Minibinder variants against a bacterial EAL domain-containing protein

Target, an EAL domain-containing protein: MQIKVEVSDELAMRLSSLQEQLPQILELGLREWSADVQSGFSGLADVLEFLANLPTPEEILALKPSEALQQHINNLLEKNRTVGLTPEEERSWQQYEYVEHLVRVAKAKALLKLKEAKE

Starting minibinder: MTEEELEDMKLYRAILEAMGVEVISTERRDVYNLKGNVVILLVTAIIKYNGKTLKGSYEKLLKPGQVLSEEELEYYDLKAQFSVFFGTIPVEEQ

Here is the predicted structure of the unmutated complex.
Amino acid sequence: MQIKVEVSDELAMRLSSLQEQLPQILELGLREWSADVQSGFSGLADVLEFLANLPTPEEILALKPSEALQQHINNLLEKNRTVGLTPEEERSWQQYEYVEHLVRVAKAKALLKLKEAKE
Amino acid sequence: MTEEELEDMKLYRAILEAMGVEVISTERRDVYNLKGNVVILLVTAIIKYNGKTLKGSYEKLLKPGQVLSEEELEYYDLKAQFSVFFGTIPVEEQ
Repeated sequence: MQIKVEVSDELAMRLSSLQEQLPQILELGLREWSADVQSGFSGLADVLEFLANLPTPEEILALKPSEALQQHINNLLEKNRTVGLTPEEERSWQQYEYVEHLVRVAKAKALLKLKEAKE
Repeated sequence: MTEEELEDMKLYRAILEAMGVEVISTERRDVYNLKGNVVILLVTAIIKYNGKTLKGSYEKLLKPGQVLSEEELEYYDLKAQFSVFFGTIPVEEQ
């Protein structure tokens, strides 16, 4: 069974040499995605899937960072204090800031929805 | 500061007040790299909500030589408080 997806040119180039490994890469990615949603949020993809499942406002307010994300962020902060971040690690930090912002906005909207329902 | 950031501050303040969140403390610390440059603004907020005391640290990565205005510092104080309340950063119950 074949699946088609649109990806960035950068991602397509990185995947072009990994075609035989793609099924295994996708399986590992699905396991990480599923585990992180159950344990909290870890990145943009799992937050988007969580939101696409139309969670209740209460489920949104309960969302928290996963332990894996917490460790990753702590490692970036420590590296920034010592040797500094690579450009790739700076992009990872920027993605984290965006995801944290998105979750923060979602929680604010969920809270407003609950307050309106009680009035 | 942008208009969007100012509106965010108004929204965050209004929500914390409406929910009855008590801000116990908000402390800023500069974090230095090995060369002695400030590279992180660390903002630790302690709040009380529903009888529980919650603590978390919001960290803003700074570019070398970046200086924040007092308004920007207040924004990060409020982001720390708001982030602890909503659990968008790691939070410890005291």

The structures and all effects on binding come from a predictive model, and none was measured.

1. The first step makes A14E and I15V in the binder's first helix, and the design ranks better than the start. A14 has no steady contact, whereas E14 rests against target L112. V15 keeps the contact that I15 makes with target A108 and adds L112. Fuller coverage of this nonpolar patch may explain the gain, though new hydrogen bonds also form elsewhere and neither edit can take the credit alone. Both are carried forward.

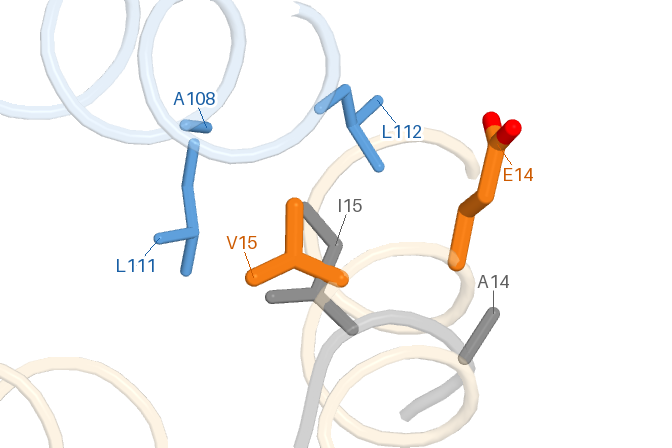
A14E and I15V beside target A108, L111 and L112, with old side chains in gray, new ones in orange and target residues in blue. These views use one predicted model apiece and draw its polar contacts as dashes; a bond that most other predictions lack is treated as absent in the text.

2. With K79V, in the binder's second helix, computed binding goes up. The lysine lies against target R104, placing two positive charges close together. Valine still touches the arginine but is neutral, so relief of repulsion is the likely reason. V79 joins the running best.

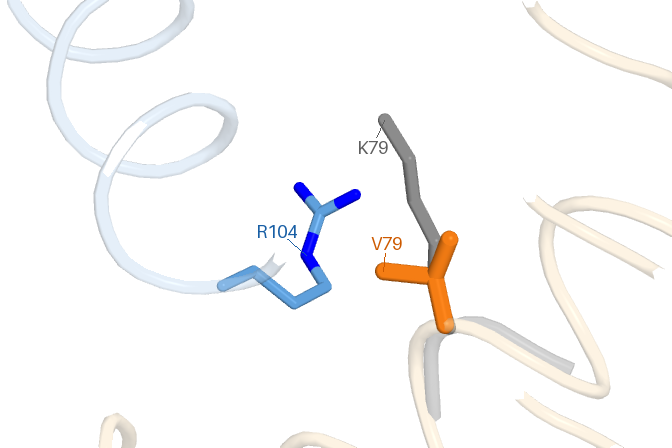
K79V beside target R104.

3. F85L, in the same helix, is predicted to strengthen binding. F85 leans on target L111, while the leucine has no steady partner. However, binder L11, Y12 and F82 gain contacts with target L112, A108 and L111, respectively. The smaller side chain may let its neighbours settle against the target helix. The edit is kept.

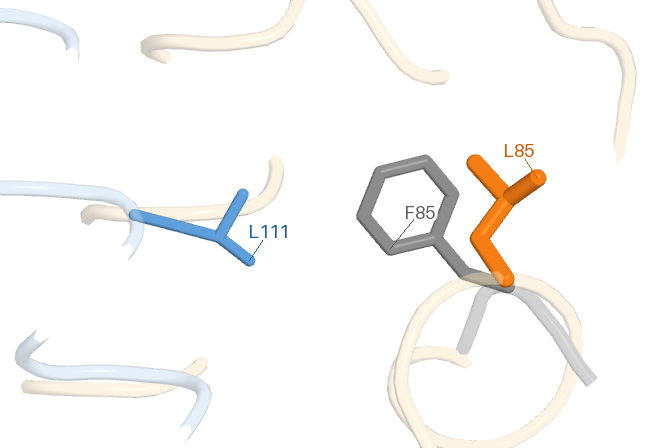
F85L near target L111.

4. L11R in the first helix and S83F in the second together rank far worse. Binder L11 sits against target A108, K109 and L112; arginine loses L112 and brings a positive charge close to K109. Binder position 83 only grazes target E100 with either residue. Repulsion and lost nonpolar contact at position 11 are a plausible cause, but S83F may contribute. Neither edit is kept.

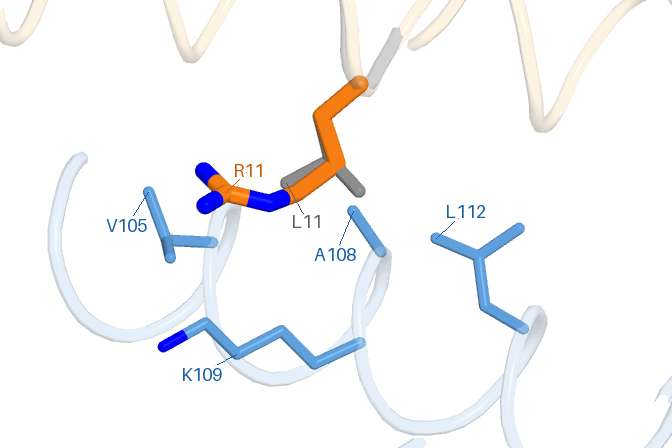
L11R with target V105, A108, K109 and L112.

5. I89V, in the loop after the binder's second helix, ranks lower than the running best. Neither side chain has a steady target contact. Nearby, binder F82 and T88 lose contacts while F86 gains some, which offers no clear explanation. I89 stays.

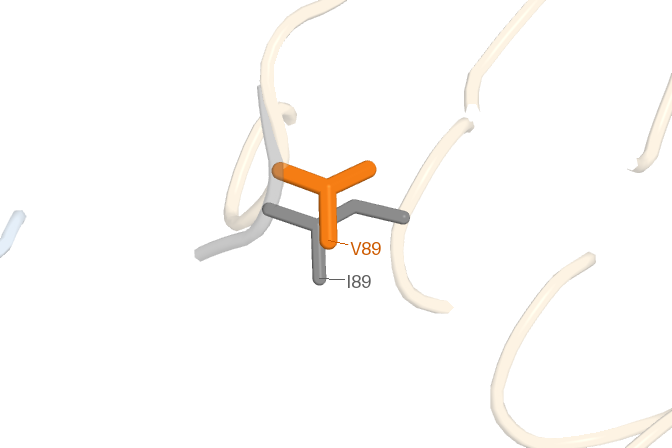
I89V, with no target residue close enough to be drawn.

6. This step pairs Y75E with F82T, both in the second helix, and computed binding goes down. Binder F82 spans target R104, A108 and L111, whereas threonine only brushes R104. E75 loses the tyrosine's faint contact with target H101 and R104. A polar threonine may suit this largely nonpolar patch poorly, but its effect cannot be separated from the glutamate's. Both edits are dropped.

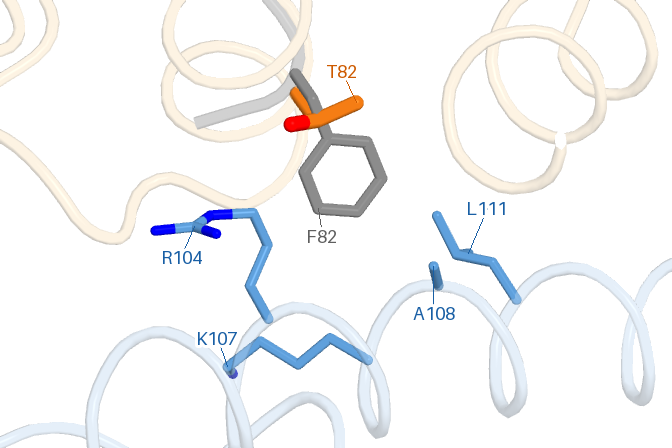
F82T with target R104, K107, A108 and L111.

7. Y75K alone ranks about the same. The tyrosine is at the edge of contact with target H101 and R104, and the lysine has no steady partner, which suggests that the ring contributes little. The running best retains Y75.

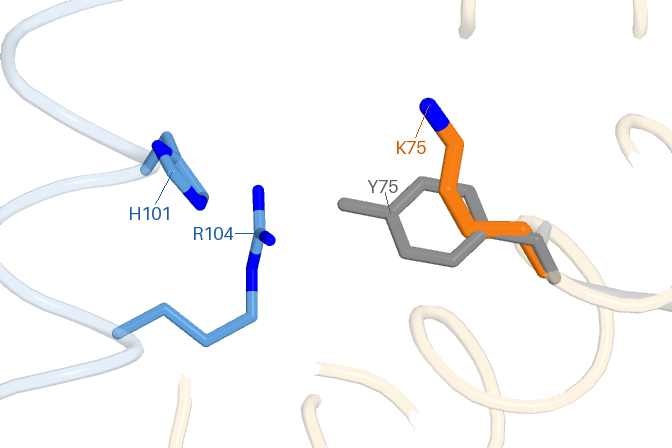
Y75K near target H101 and R104.

8. Combining L61Q in the binder's third strand with V79K gives a design predicted to bind far worse. Binder L61 lies against target N80 and W93, and the more polar glutamine keeps only W93. K79 again puts a positive charge beside target R104. Step 2 suggests that the lysine accounts for some of the loss, while the glutamine's share is unknown. Neither is carried forward.

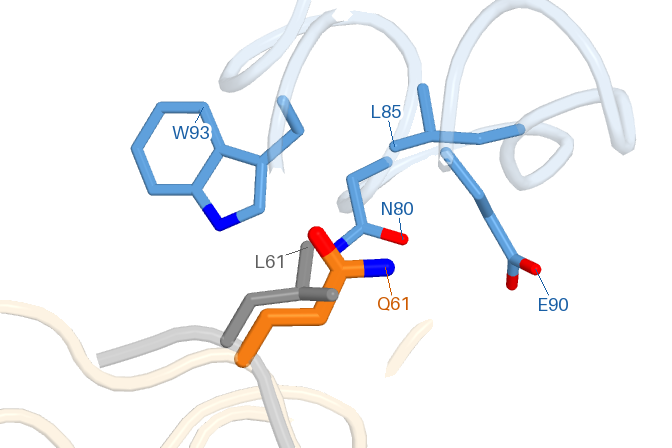
Binder L61Q with target N80, L85, E90 and W93.

9. With V31R in the first strand and V79Y in the second helix, computed binding goes down sharply. Like the valine it replaces, binder R31 touches target R81, but it sets like charges side by side. Y79 still meets target R104, with a much bulkier side chain. Repulsion at one site, crowding at the other, or both could be responsible. The valines stay.

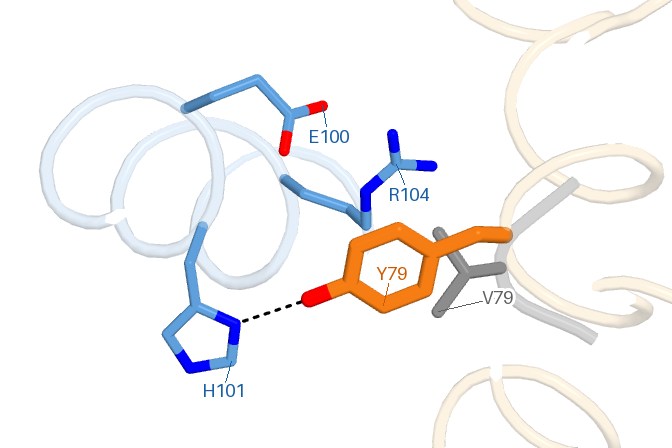
V79Y with target E100, H101 and R104.

10. F86S, near the end of the second helix, leaves computed binding about level. The ring's contact with target L111 disappears, and the serine instead touches target K107, with a backbone hydrogen bond to it. Binder L85 takes up contact with L111, which may compensate for the missing ring. The edit is not adopted.

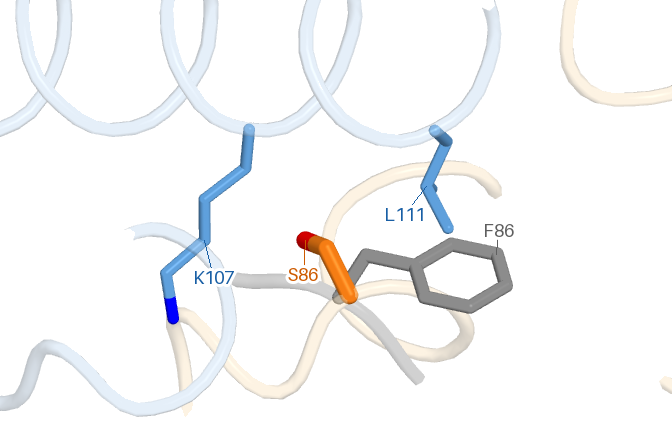
F86S beside target K107 and L111.

11. V79K together with F86L is predicted to weaken binding. K79 gains a backbone hydrogen bond to target R104 but brings back the like charge, and binder Y12 loses its own hydrogen bond to that arginine. Binder position 86 trades target L111 for K107. Given steps 2 and 10, the lysine is the likelier cause, although F86L is not tested alone. The running best is unchanged.

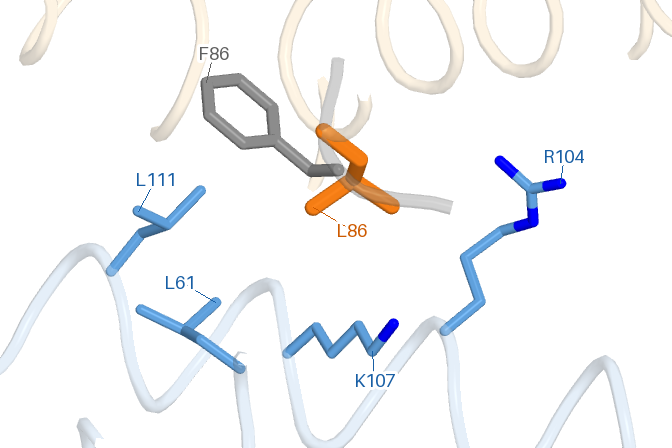
F86L with the target's L61, R104, K107 and L111.

12. V79L ranks worse. Both side chains rest on target R104, but with leucine, binder F82 loses its contact with target L111. Since neither residue is charged, size or shape probably matters here too: compact, beta-branched valine may fit where a longer side chain disturbs its neighbours. V79 remains.

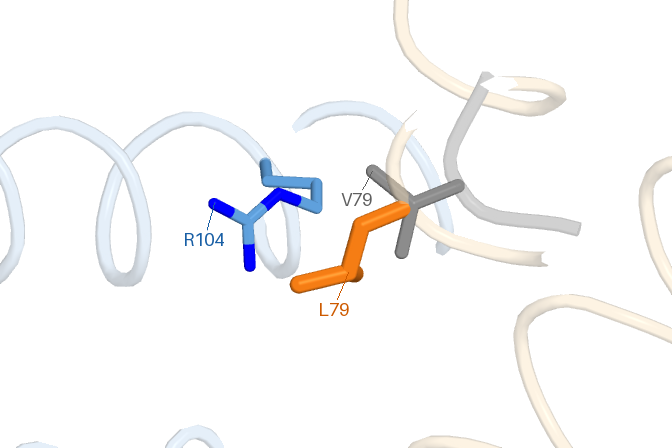
V79L beside target R104.

13. E4N in the first helix and L34Y in a binder loop make no clear difference to the ranking. E4 only skims target H101, and asparagine has no steady contact. Y34 lies on target T82 as the leucine does, and its backbone forms a hydrogen bond with that of target R81. An added hydrogen bond thus need not bring a higher rank. Neither edit is kept.

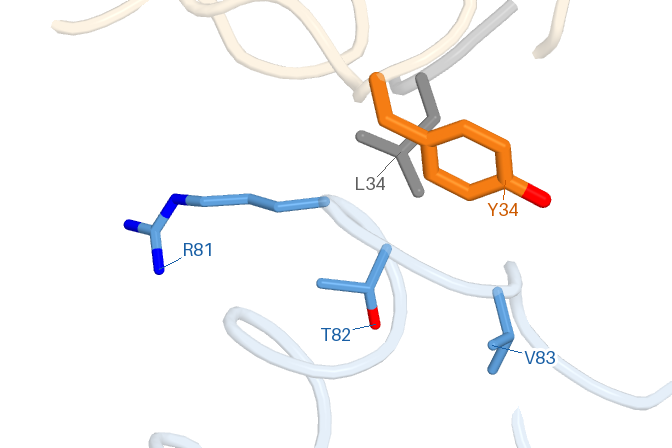
L34Y with target R81, T82 and V83.

14. A design with the binder edits L11I and L61M is predicted to bind about as well as the running best. I11 keeps target A108 but gives up K109 and L112. M61 keeps target N80 and W93 and also reaches target L85. Both swaps preserve nonpolar character, so each may be tolerated, or their effects may cancel. The leucines stay.

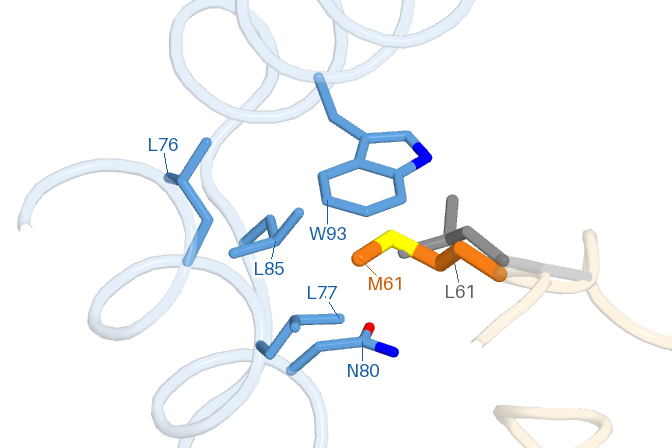
Binder L61M with target L76, L77, N80, L85 and W93.

15. This step makes I40A in the second strand and F82V in the second helix, and the design ranks higher. Binder I40 lies against target R81, whereas alanine just grazes N80. V82 keeps target R104 but lets go of A108 and L111, while binder F86 gains R104, K107 and A108. Trimming bulk may allow a better overall fit, though the gain cannot be assigned to either edit. Both enter the running best.

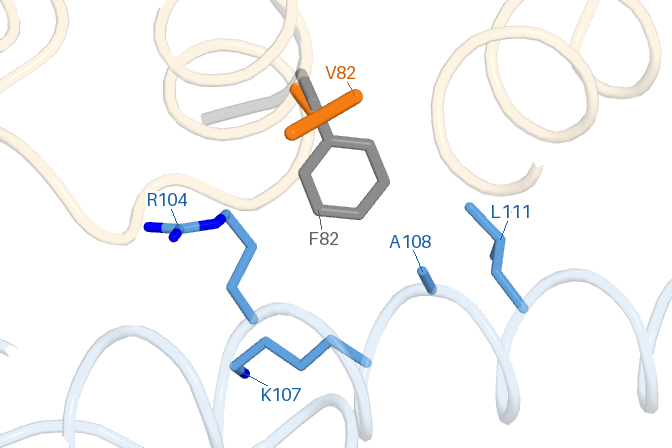
F82V with target R104, K107, A108 and L111.

16. After M19L, in the first helix, computed binding is essentially unchanged. Methionine and leucine both meet target L111, so either nonpolar side chain appears to serve. M19 is retained.

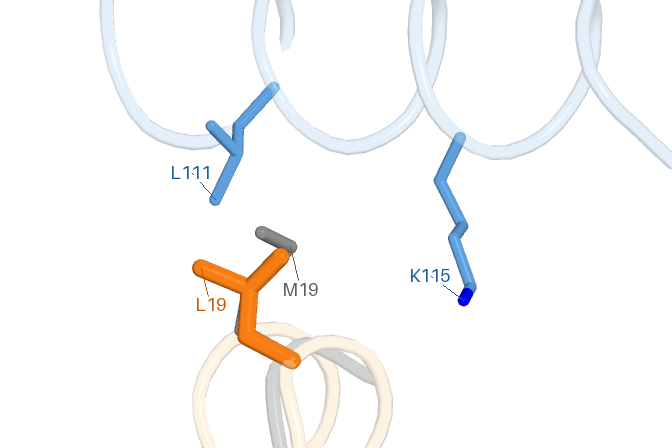
M19L near target L111 and K115.

17. V82A ranks level with the running best. Alanine loses the valine's contact with target R104, while binder L11 picks up target V105, and binder V15 and L85 reach target L111. These gains may offset the loss, and position 82 seems not to need a large side chain. The edit is not carried forward.

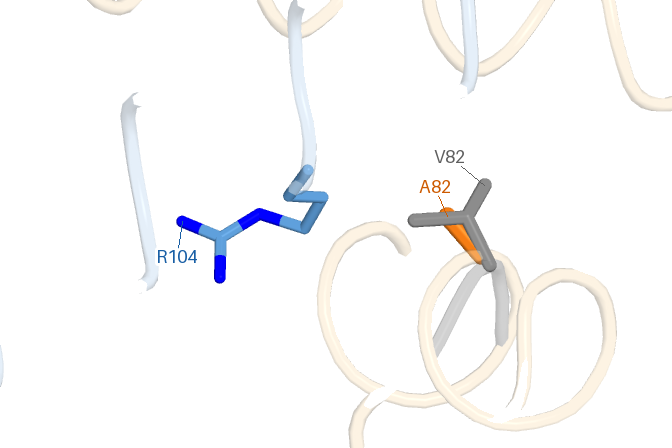
V82A near target R104.

The best design overall comes from step 15 and carries A14E, I15V, I40A, K79V, F82V and F85L. It ranks far better than the start, and its interface is predicted with confidence.

Final design: MTEEELEDMKLYREVLEAMGVEVISTERRDVYNLKGNVVALLVTAIIKYNGKTLKGSYEKLLKPGQVLSEEELEYYDLVAQVSVLFGTIPVEEQ

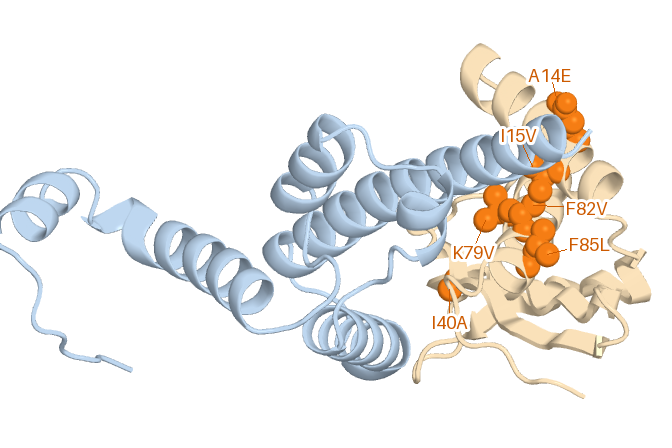
The whole final complex, with the target in pale blue, the binder in pale orange and the side chains that differ from the start as orange spheres.

Against this target, the predictions favor mostly nonpolar coverage of the helical face from R104 to L112. Binder L11, V15 and M19 cover target A108, K109, L111 and L112, with E14 also resting on L112. Target R104 is met by a hydrogen bond from binder Y12 and by the side chains of V79, V82 and F86. The clearest preference is for a compact, uncharged residue at binder position 79, where valine outranks both lysine and leucine. Leucine is favored over phenylalanine at 85, valine or alanine serves at 82, and 86 tolerates serine, at least alongside F82.

At a second patch, the modelled interface rests on binder V31 and N33 against target R81, binder L34 against target T82, and a nonpolar residue at binder position 61 against target N80 and W93. Binder E59 and K60 form salt bridges with target R81 and E97, while binder D8 and the backbone of V39 hydrogen-bond to target H101 and N80. These polar links appear in the model but are not tested by edits.

The predictions argue against positive charge beside target R104, and probably beside K109 and R81, where the evidence comes only from paired edits. They also favor moderate side chains over bulky ones at several positions along the binder's second helix, where a residue that gives up contacts may leave its neighbours better placed.